Q: The target is a DUF488 family protein from Actinomycetes: MDLRRKRAYDTADPSDGFRVLVDRLWPRGVSKERAAIDLWAKDTAPTPELRHDWHAAPDSEWGVYADRYRAQLAGESGPALRELTDALRQHPIVTLVYAAHDPEHNHAVVLEEALRALL

The starting nanobody is: QVQLQESGGGLVQPGSSLRLSCAASGFDFDIYGMHWVRQAPGKGPEWVSSISSIGDKTNYATSVKGRFSISRDNPSKTLYLQMNSLRPEDSAVYYCARDLFSYPRGFGGRYDYRGQGTQVTVSS

Predicted structure:
Amino acid sequence: MDLRRKRAYDTADPSDGFRVLVDRLWPRGVSKERAAIDLWAKDTAPTPELRHDWHAAPDSEWGVYADRYRAQLAGESGPALRELTDALRQHPIVTLVYAAHDPEHNHAVVLEEALRALL
Amino acid sequence: QVQLQESGGGLVQPGSSLRLSCAASGFDFDIYGMHWVRQAPGKGPEWVSSISSIGDKTNYATSVKGRFSISRDNPSKTLYLQMNSLRPEDSAVYYCARDLFSYPRGFGGRYDYRGQGTQVTVSS
Repeated sequence: MDLRRKRAYDTADPSDGFRVLVDRLWPRGVSKERAAIDLWAKDTAPTPELRHDWHAAPDSEWGVYADRYRAQLAGESGPALRELTDALRQHPIVTLVYAAHDPEHNHAVVLEEALRALL
Repeated sequence: QVQLQESGGGLVQPGSSLRLSCAASGFDFDIYGMHWVRQAPGKGPEWVSSISSIGDKTNYATSVKGRFSISRDNPSKTLYLQMNSLRPEDSAVYYCARDLFSYPRGFGGRYDYRGQGTQVTVSS
């Protein structure tokens, strides 16, 4: 499986394969047609509380919040993560779609890591 | 927690009609596709019908097409199955089910049962 990340605000392309939205909220200002999302994995996204705390934090603390998200994925979101993994196995190319501005410091990086460990 | 409660079943004669309802709670009903599945004694589950999150796409098993109509009312978080021209082979427990994920452009092929179901019995 080829697992990728792409911002929701970048143009969707057929080469993206199966497009999975990994945010809890729909990207502001992006229509359903332009987003071309195949599956919205809402239940694996950071909880509202974690997202709030993470957004408020300086980027230098990214690792602290990434570890909290790993703990969420191992705990309360474990069942949702397993179901997502099962749904993705049948797709040779999967693109995780996220709204965050920073392509290297966002929760989709952590979710990709968790998916690769189970796939 | 996702909660689904089916109702509207009963014992009827062939040719009768019934309307099943499914009350949903514990999730954002209007972003998920919904399904009806039935199970007769001693048989595996049989998919009956699906409807997209906004109701613009529907699909039916060949055995029920033309007789059954799926619909939803998103404000009331309720799914319906209108069953007309009932036959003895329609006898089963009917379950409503939610898509496992939100599928913005349709409905998925994976879902689970969440209620106890409602019994439909069609006897001659």

A: Every structure and change in binding discussed here is a computational prediction, with no measurement to confirm it.

Q: Numbering sequentially, binder Phe101 in CDR3 rests against target Leu39, Glu83 and Leu84, while binder Arg110 forms a salt bridge with that glutamate. Is phenylalanine 101 to glutamate, with arginine 110 to tyrosine, neutral for binding?

A: No, it's predicted to be highly detrimental, and no reliable pose emerges. An acid replaces a hydrophobic ring near target Glu83 just as a positive charge disappears, so repulsion is plausible.

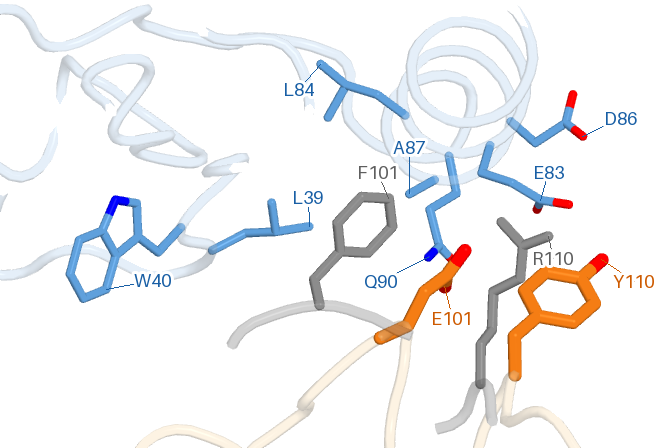
Phenylalanine 101 to glutamate and arginine 110 to tyrosine on the starting pose, with old side chains gray, new ones orange, and target residues, including Leu39 and Glu83, blue. Each close-up shows one of several predicted models, with close polar atoms joined by dashes; the text follows the consensus of the predictions, so the two can differ.

Q: Binder Leu100 touches target Glu83, and binder Ser102 lies against target Trp40, their backbones hydrogen-bonded. What do leucine 100 to tyrosine and serine 102 to histidine do to complex formation?

A: It's predicted to be disfavoured relative to the starting design, the current lead. The new contacts are uncertain, but either ring might crowd the backbone pairing.

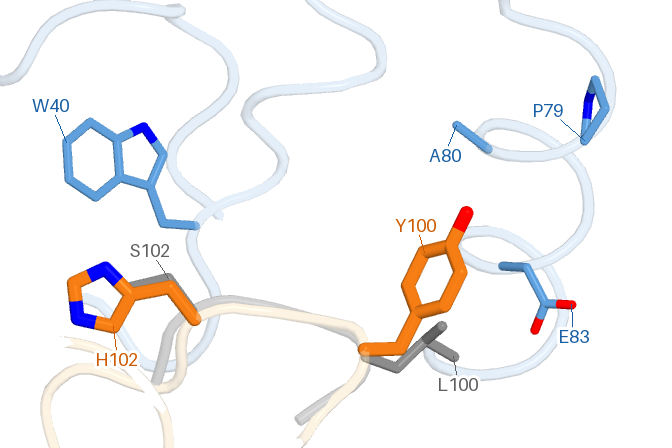
Leucine 100 to tyrosine and serine 102 to histidine, with target Trp40 and Glu83.

Q: Binder Phe101 and Tyr103 both contact target Leu39. Does phenylalanine 101 to methionine, with tyrosine 103 to glutamate, help, hurt or make no difference?

A: It's predicted to hurt badly, leaving no dependable pose. Removing both rings may uncover that hydrophobic leucine.

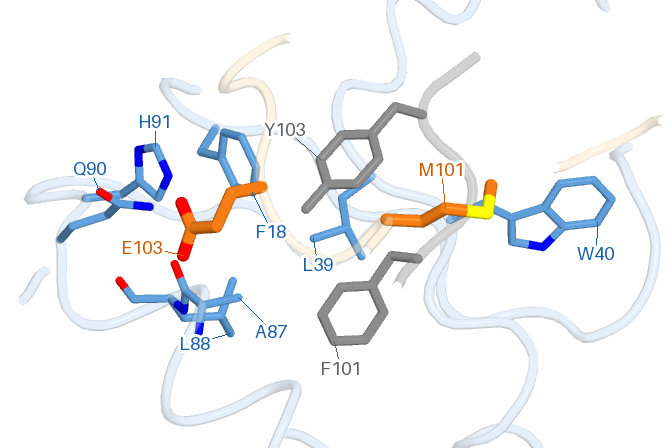
Phenylalanine 101 to methionine and tyrosine 103 to glutamate on the lead's pose, with target Phe18 and Leu39.

Q: Is tyrosine 103 to valine alone, at that contact with target Leu39, a neutral substitution?

A: No, it's computed to be very detrimental. The variant can't be placed confidently, but valine is still hydrophobic, so the tyrosine's reach or shape probably matters.

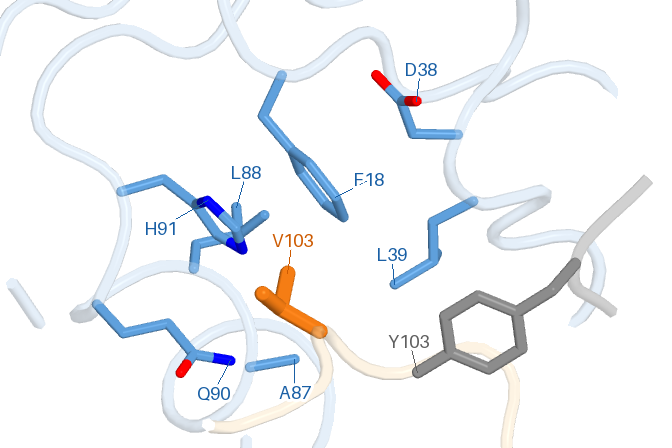
Tyrosine 103 to valine on the lead's pose, with target Asp38 and Leu39.

Q: Binder Asp28 in CDR1 has no stable target contact. Predict the outcome of aspartate 28 to glutamine, together with tyrosine 103 to methionine beside target Leu39.

A: Complex formation is predicted to be strongly disfavoured, with the pose unresolved. A flexible chain may be a poor stand-in for a flat ring, though the CDR1 substitution could contribute.

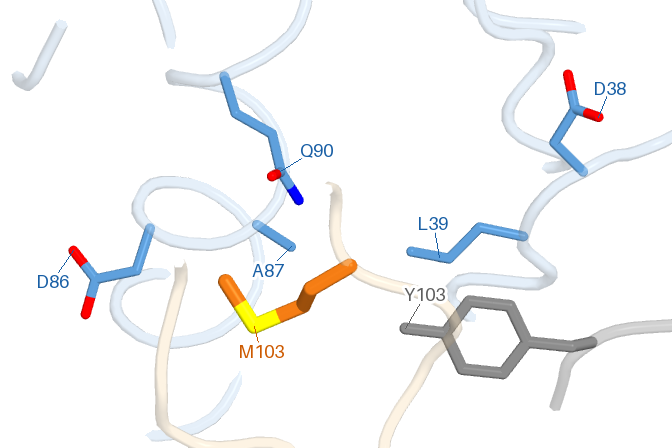
Tyrosine 103 to methionine on the lead's pose, with target Asp38 and Leu39.

Q: Binder Arg105 touches target Ala36 and forms a salt bridge with target Asp38, next to the leucine that binder Tyr103 meets. How do you rate tyrosine 103 to arginine plus arginine 105 to asparagine?

A: The pair is expected to hurt greatly. No contacts can be trusted, but an arginine at 103 apparently can't make up for the lost ring and salt bridge.

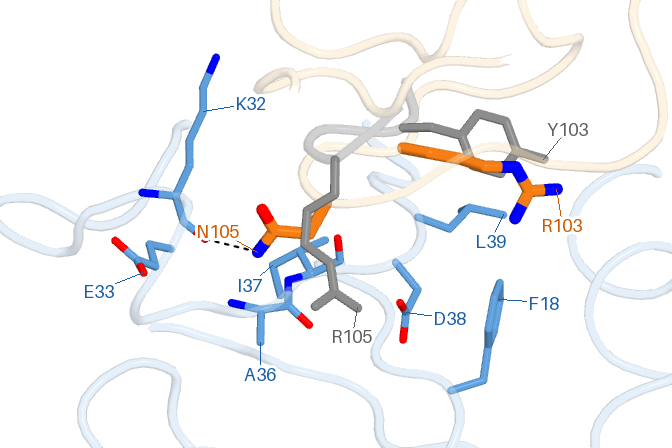
Tyrosine 103 to arginine and arginine 105 to asparagine, with target Ala36, Asp38 and Leu39.

Q: Are leucine 100 to asparagine and tyrosine 103 to asparagine, at the contacts with target Glu83 and Leu39 respectively, neutral together?

A: No, they're predicted to be severely detrimental, with no clear binding arrangement. Short polar amides probably offer too little nonpolar surface.

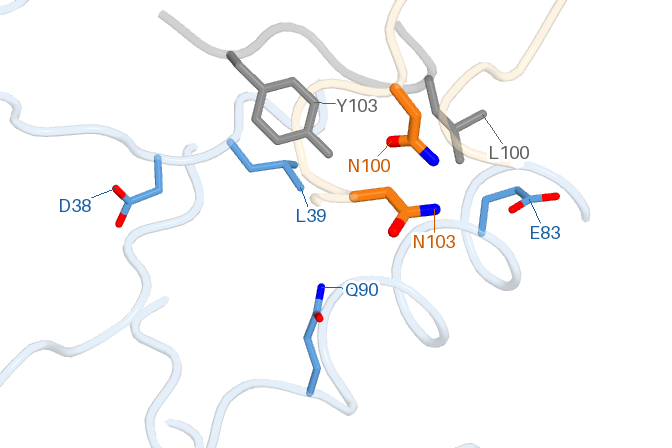
Leucine 100 and tyrosine 103 to asparagine on the lead's pose, with target Leu39 and Glu83.

Q: Binder Phe101 meets target Leu39, Glu83 and Leu84, and binder Ser102 pairs with target Trp40. How does the complex fare with phenylalanine 101 to tyrosine and serine 102 to methionine?

A: Its formation is predicted to be heavily disfavoured, and its geometry is uncertain. A hydroxyl among leucines could be costly, as could bulk beside the paired backbones.

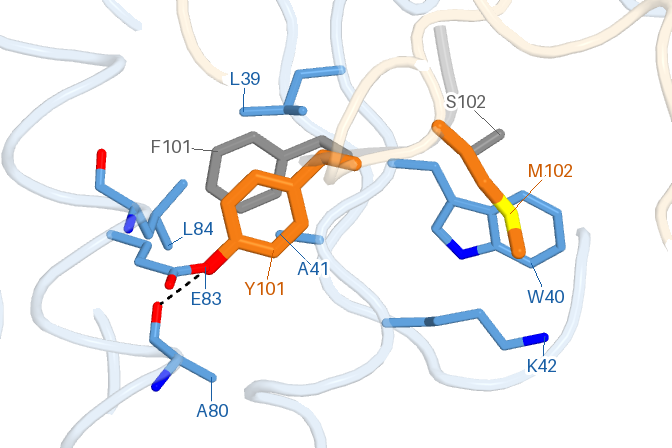
Phenylalanine 101 to tyrosine and serine 102 to methionine, with target Leu39, Trp40 and Leu84.

Q: Binder Pro104 nestles against target Trp26, Lys32 and Ile37, its backbone hydrogen-bonded to that lysine. Rate proline 104 to isoleucine, with serine 102 to methionine beside target Trp40.

A: It hurts predicted binding considerably, and no convincing pose appears. Proline restricts the backbone and may hold CDR3 in shape, but its part isn't isolated here.

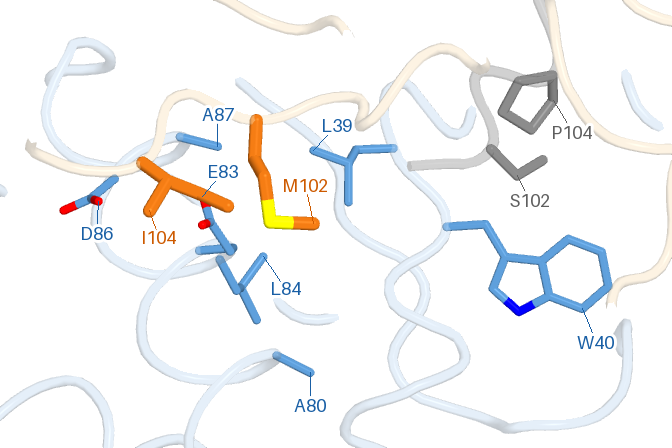
Proline 104 to isoleucine and serine 102 to methionine on the lead's pose, with target Leu39 and Trp40.

Q: Phenylalanine 101 to glycine removes the binder side chain that meets target Leu39, Glu83 and Leu84. Is that neutral on its own?

A: No, it's predicted to be highly detrimental, and the variant finds no settled position. Glycine probably leaves the leucines uncovered and makes the loop more flexible.

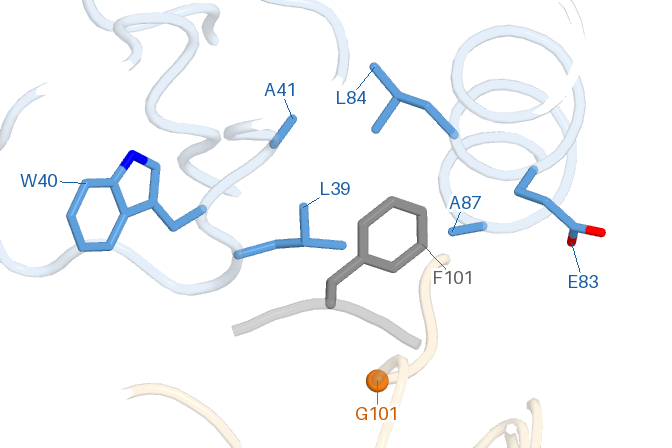
Phenylalanine 101 to glycine on the lead's pose, with target Leu39, Glu83 and Leu84.

Q: Binder Tyr32 in CDR1 makes no consistent contact. What happens to complex formation when tyrosine 32 to phenylalanine is paired with proline 104 to valine, beside target Trp26, Lys32 and Ile37?

A: It's modelled as strongly disfavoured. The placement is unsure; valine may loosen the loop despite its similar size, or the missing tyrosine hydroxyl may matter indirectly.

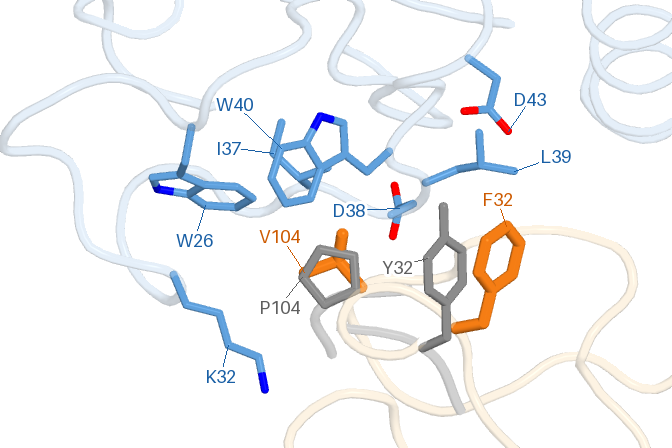
Proline 104 to valine and tyrosine 32 to phenylalanine, with target Trp26, Lys32 and Ile37.

Q: Take serine 102 to phenylalanine, at the pairing with target Trp40, and proline 104 to leucine, against target Trp26, Lys32 and Ile37. Does that help, hurt or do neither?

A: It's expected to hurt a great deal, with no trustworthy structure to inspect. Two larger side chains may not fit where the loop runs so close to the target, and the proline's rigidity is gone again.

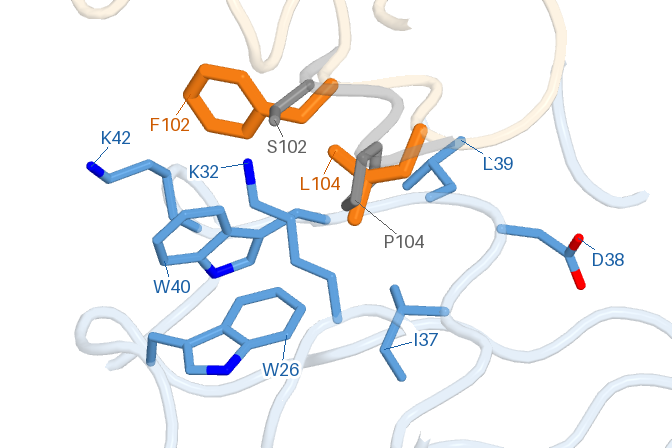
Serine 102 to phenylalanine and proline 104 to leucine, with target Trp26, Ile37 and Trp40.

Q: Is arginine 105 to glutamate neutral, at the binder's contact with target Ala36 and its salt bridge to Asp38?

A: No, it's computed to be severely detrimental. The new contacts are unknown, but reversing the charge likely turns attraction to that aspartate into repulsion.

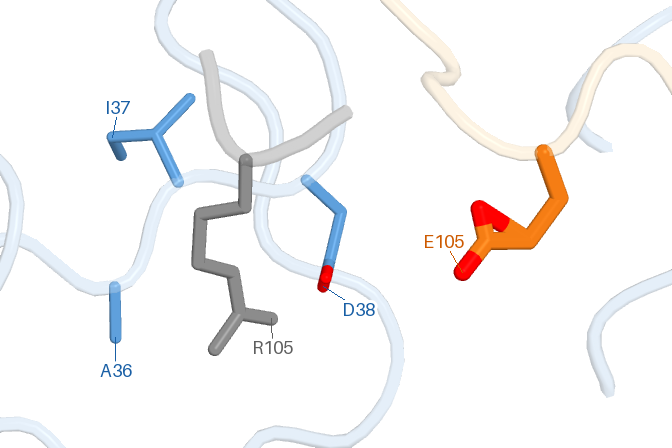
Arginine 105 to glutamate on the lead's pose, with target Ala36, Ile37 and Asp38.

Q: At that same salt bridge with target Asp38, what outcome do you predict for arginine 105 to lysine?

A: Complex formation is predicted to be strongly disfavoured, and the pose is in doubt. Positive charge alone seems insufficient. Arginine reaches farther, and its flat guanidinium group can donate several hydrogen bonds in an arrangement that lysine can't copy.

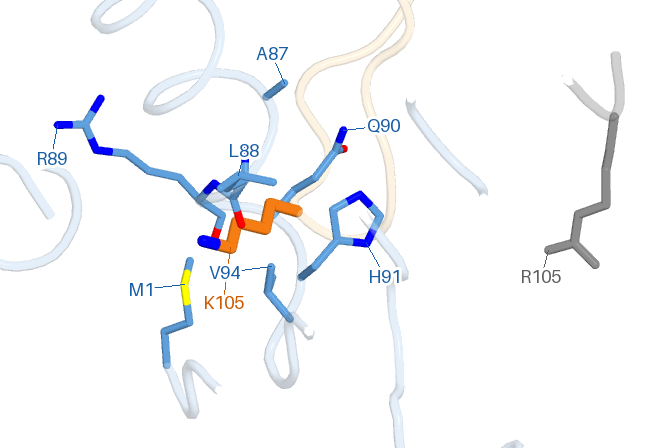
Arginine 105 to lysine, laid onto the lead's pose, with target Ala87, Gln90 and His91.

Q: How do you rate phenylalanine 101 to tryptophan, by target Leu39, Glu83 and Leu84, with arginine 105 to tryptophan, by target Ala36 and Asp38?

A: They hurt predicted binding badly, and no firm arrangement results. Tryptophan can't form the salt bridge at 105 and may be too large at 101; either could account for the loss.

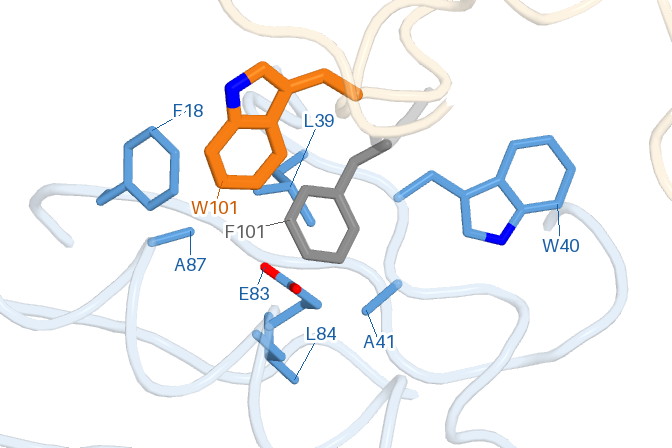
Phenylalanine 101 to tryptophan on the lead's pose, with target Leu39, Glu83 and Leu84.

Q: Binder Leu100 lies against target Glu83, and binder Arg105 pairs with target Asp38. Is leucine 100 to arginine, with arginine 105 to serine, neutral overall?

A: No, the predicted effect is very detrimental, and the contacts can't be assigned. A positive charge near the glutamate apparently doesn't compensate for the one removed beside the aspartate.

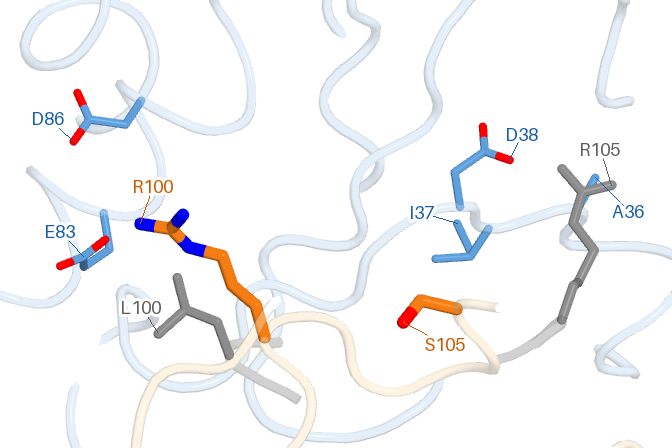
Leucine 100 to arginine and arginine 105 to serine on the lead's pose, with target Asp38 and Glu83.

Q: Binder Ile54 in CDR2 only grazes target Lys32, while binder Arg110 has its salt bridge with target Glu83. Predict the outcome of isoleucine 54 to aspartate plus arginine 110 to lysine.

A: Complex formation is predicted to be strongly favoured, so this variant becomes the current lead and both substitutions carry forward. Binder Asp54 has no lasting target contact, and binder Lys110 just brushes target Glu83 and Asp86, so the contacts don't explain the gain. Aspartate might suit an exposed position near a lysine, or Lys110 might sit more easily by the two acids, but neither substitution can be credited alone.

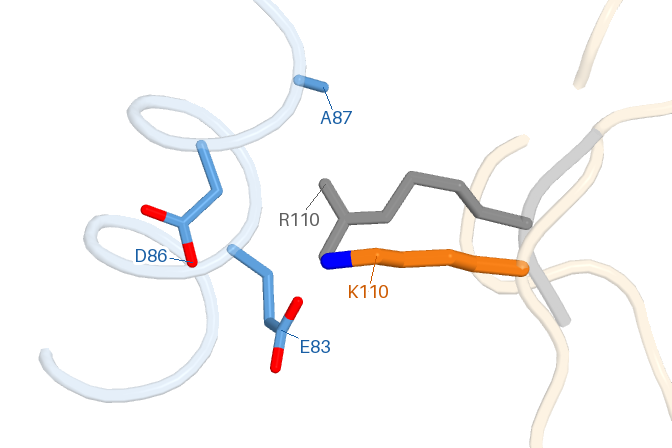
Arginine 110 to lysine, with target Glu83, Asp86 and Ala87.

Q: In this lead, binder Phe101 still rests against target Leu39, Glu83 and Leu84. Does phenylalanine 101 to leucine help, hurt or make no difference?

A: It's predicted to help, and the substitution is kept. Binder Leu101 holds on to target Leu39 and Glu83 but no longer reaches Leu84. Elsewhere, binder Arg105 gains hydrogen bonds to the backbone of target Ala36 and Ile37, and binder Lys110 gains a salt bridge with target Asp86. Binder Leu100 loses its contact with target Glu83, and binder Ser102 stops packing against target Trp40, though their backbone hydrogen bond remains. A smaller, branched hydrophobic side chain may let the loop settle differently while still covering target Leu39.

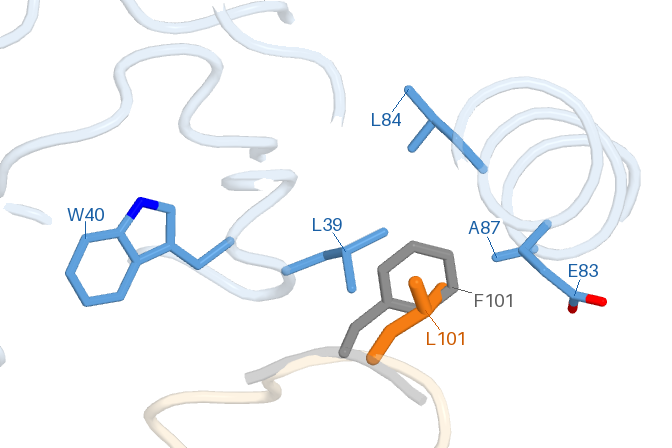
Phenylalanine 101 to leucine, with target Leu39, Glu83 and Leu84.

Q: Which design comes out best overall?

A: The one combining isoleucine 54 to aspartate, phenylalanine 101 to leucine and arginine 110 to lysine. It's predicted to bind far better than the starting nanobody, with moderate confidence in the modelled interface.

Its sequence is: QVQLQESGGGLVQPGSSLRLSCAASGFDFDIYGMHWVRQAPGKGPEWVSSISSDGDKTNYATSVKGRFSISRDNPSKTLYLQMNSLRPEDSAVYYCARDLLSYPRGFGGKYDYRGQGTQVTVSS

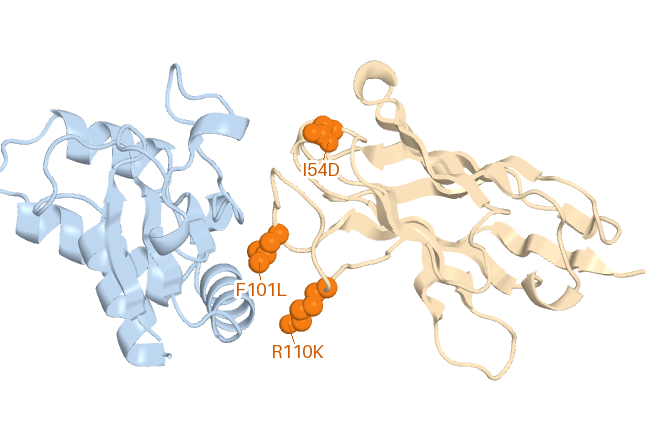
The whole final complex, with the target pale blue, the binder pale orange, and binder Asp54, Leu101 and Lys110 as orange spheres.

Q: What does this target want from a binder?

A: The predictions favour an interface carried by CDR3, running along the target loop from Ala36 to Trp40, with binder Ile31 in CDR1 also touching that tryptophan. Binder position 101 suits a hydrophobic side chain, with leucine preferred to phenylalanine once Asp54 and Lys110 are present. Tyrosine is favoured at 103, where its ring shares the contact with target Leu39. A small serine at 102 pairs backbones with target Trp40, and a rigid proline at 104 sits against target Trp26, Ile37, Leu39 and Trp40, though neither position is varied alone.

Positive charges flank this core. Binder position 105 appears to need arginine specifically, for target Asp38 and the neighbouring backbone. Binder Lys110 bridges to target Glu83 and Asp86 in the final model, although its benefit can't be separated from that of binder Asp54.

The predictions argue against glycine at 101, valine at 103, and glutamate or even lysine at 105. Less directly, the combined substitutions caution against other replacements for the tyrosine ring, bulk at 102 and loss of the proline.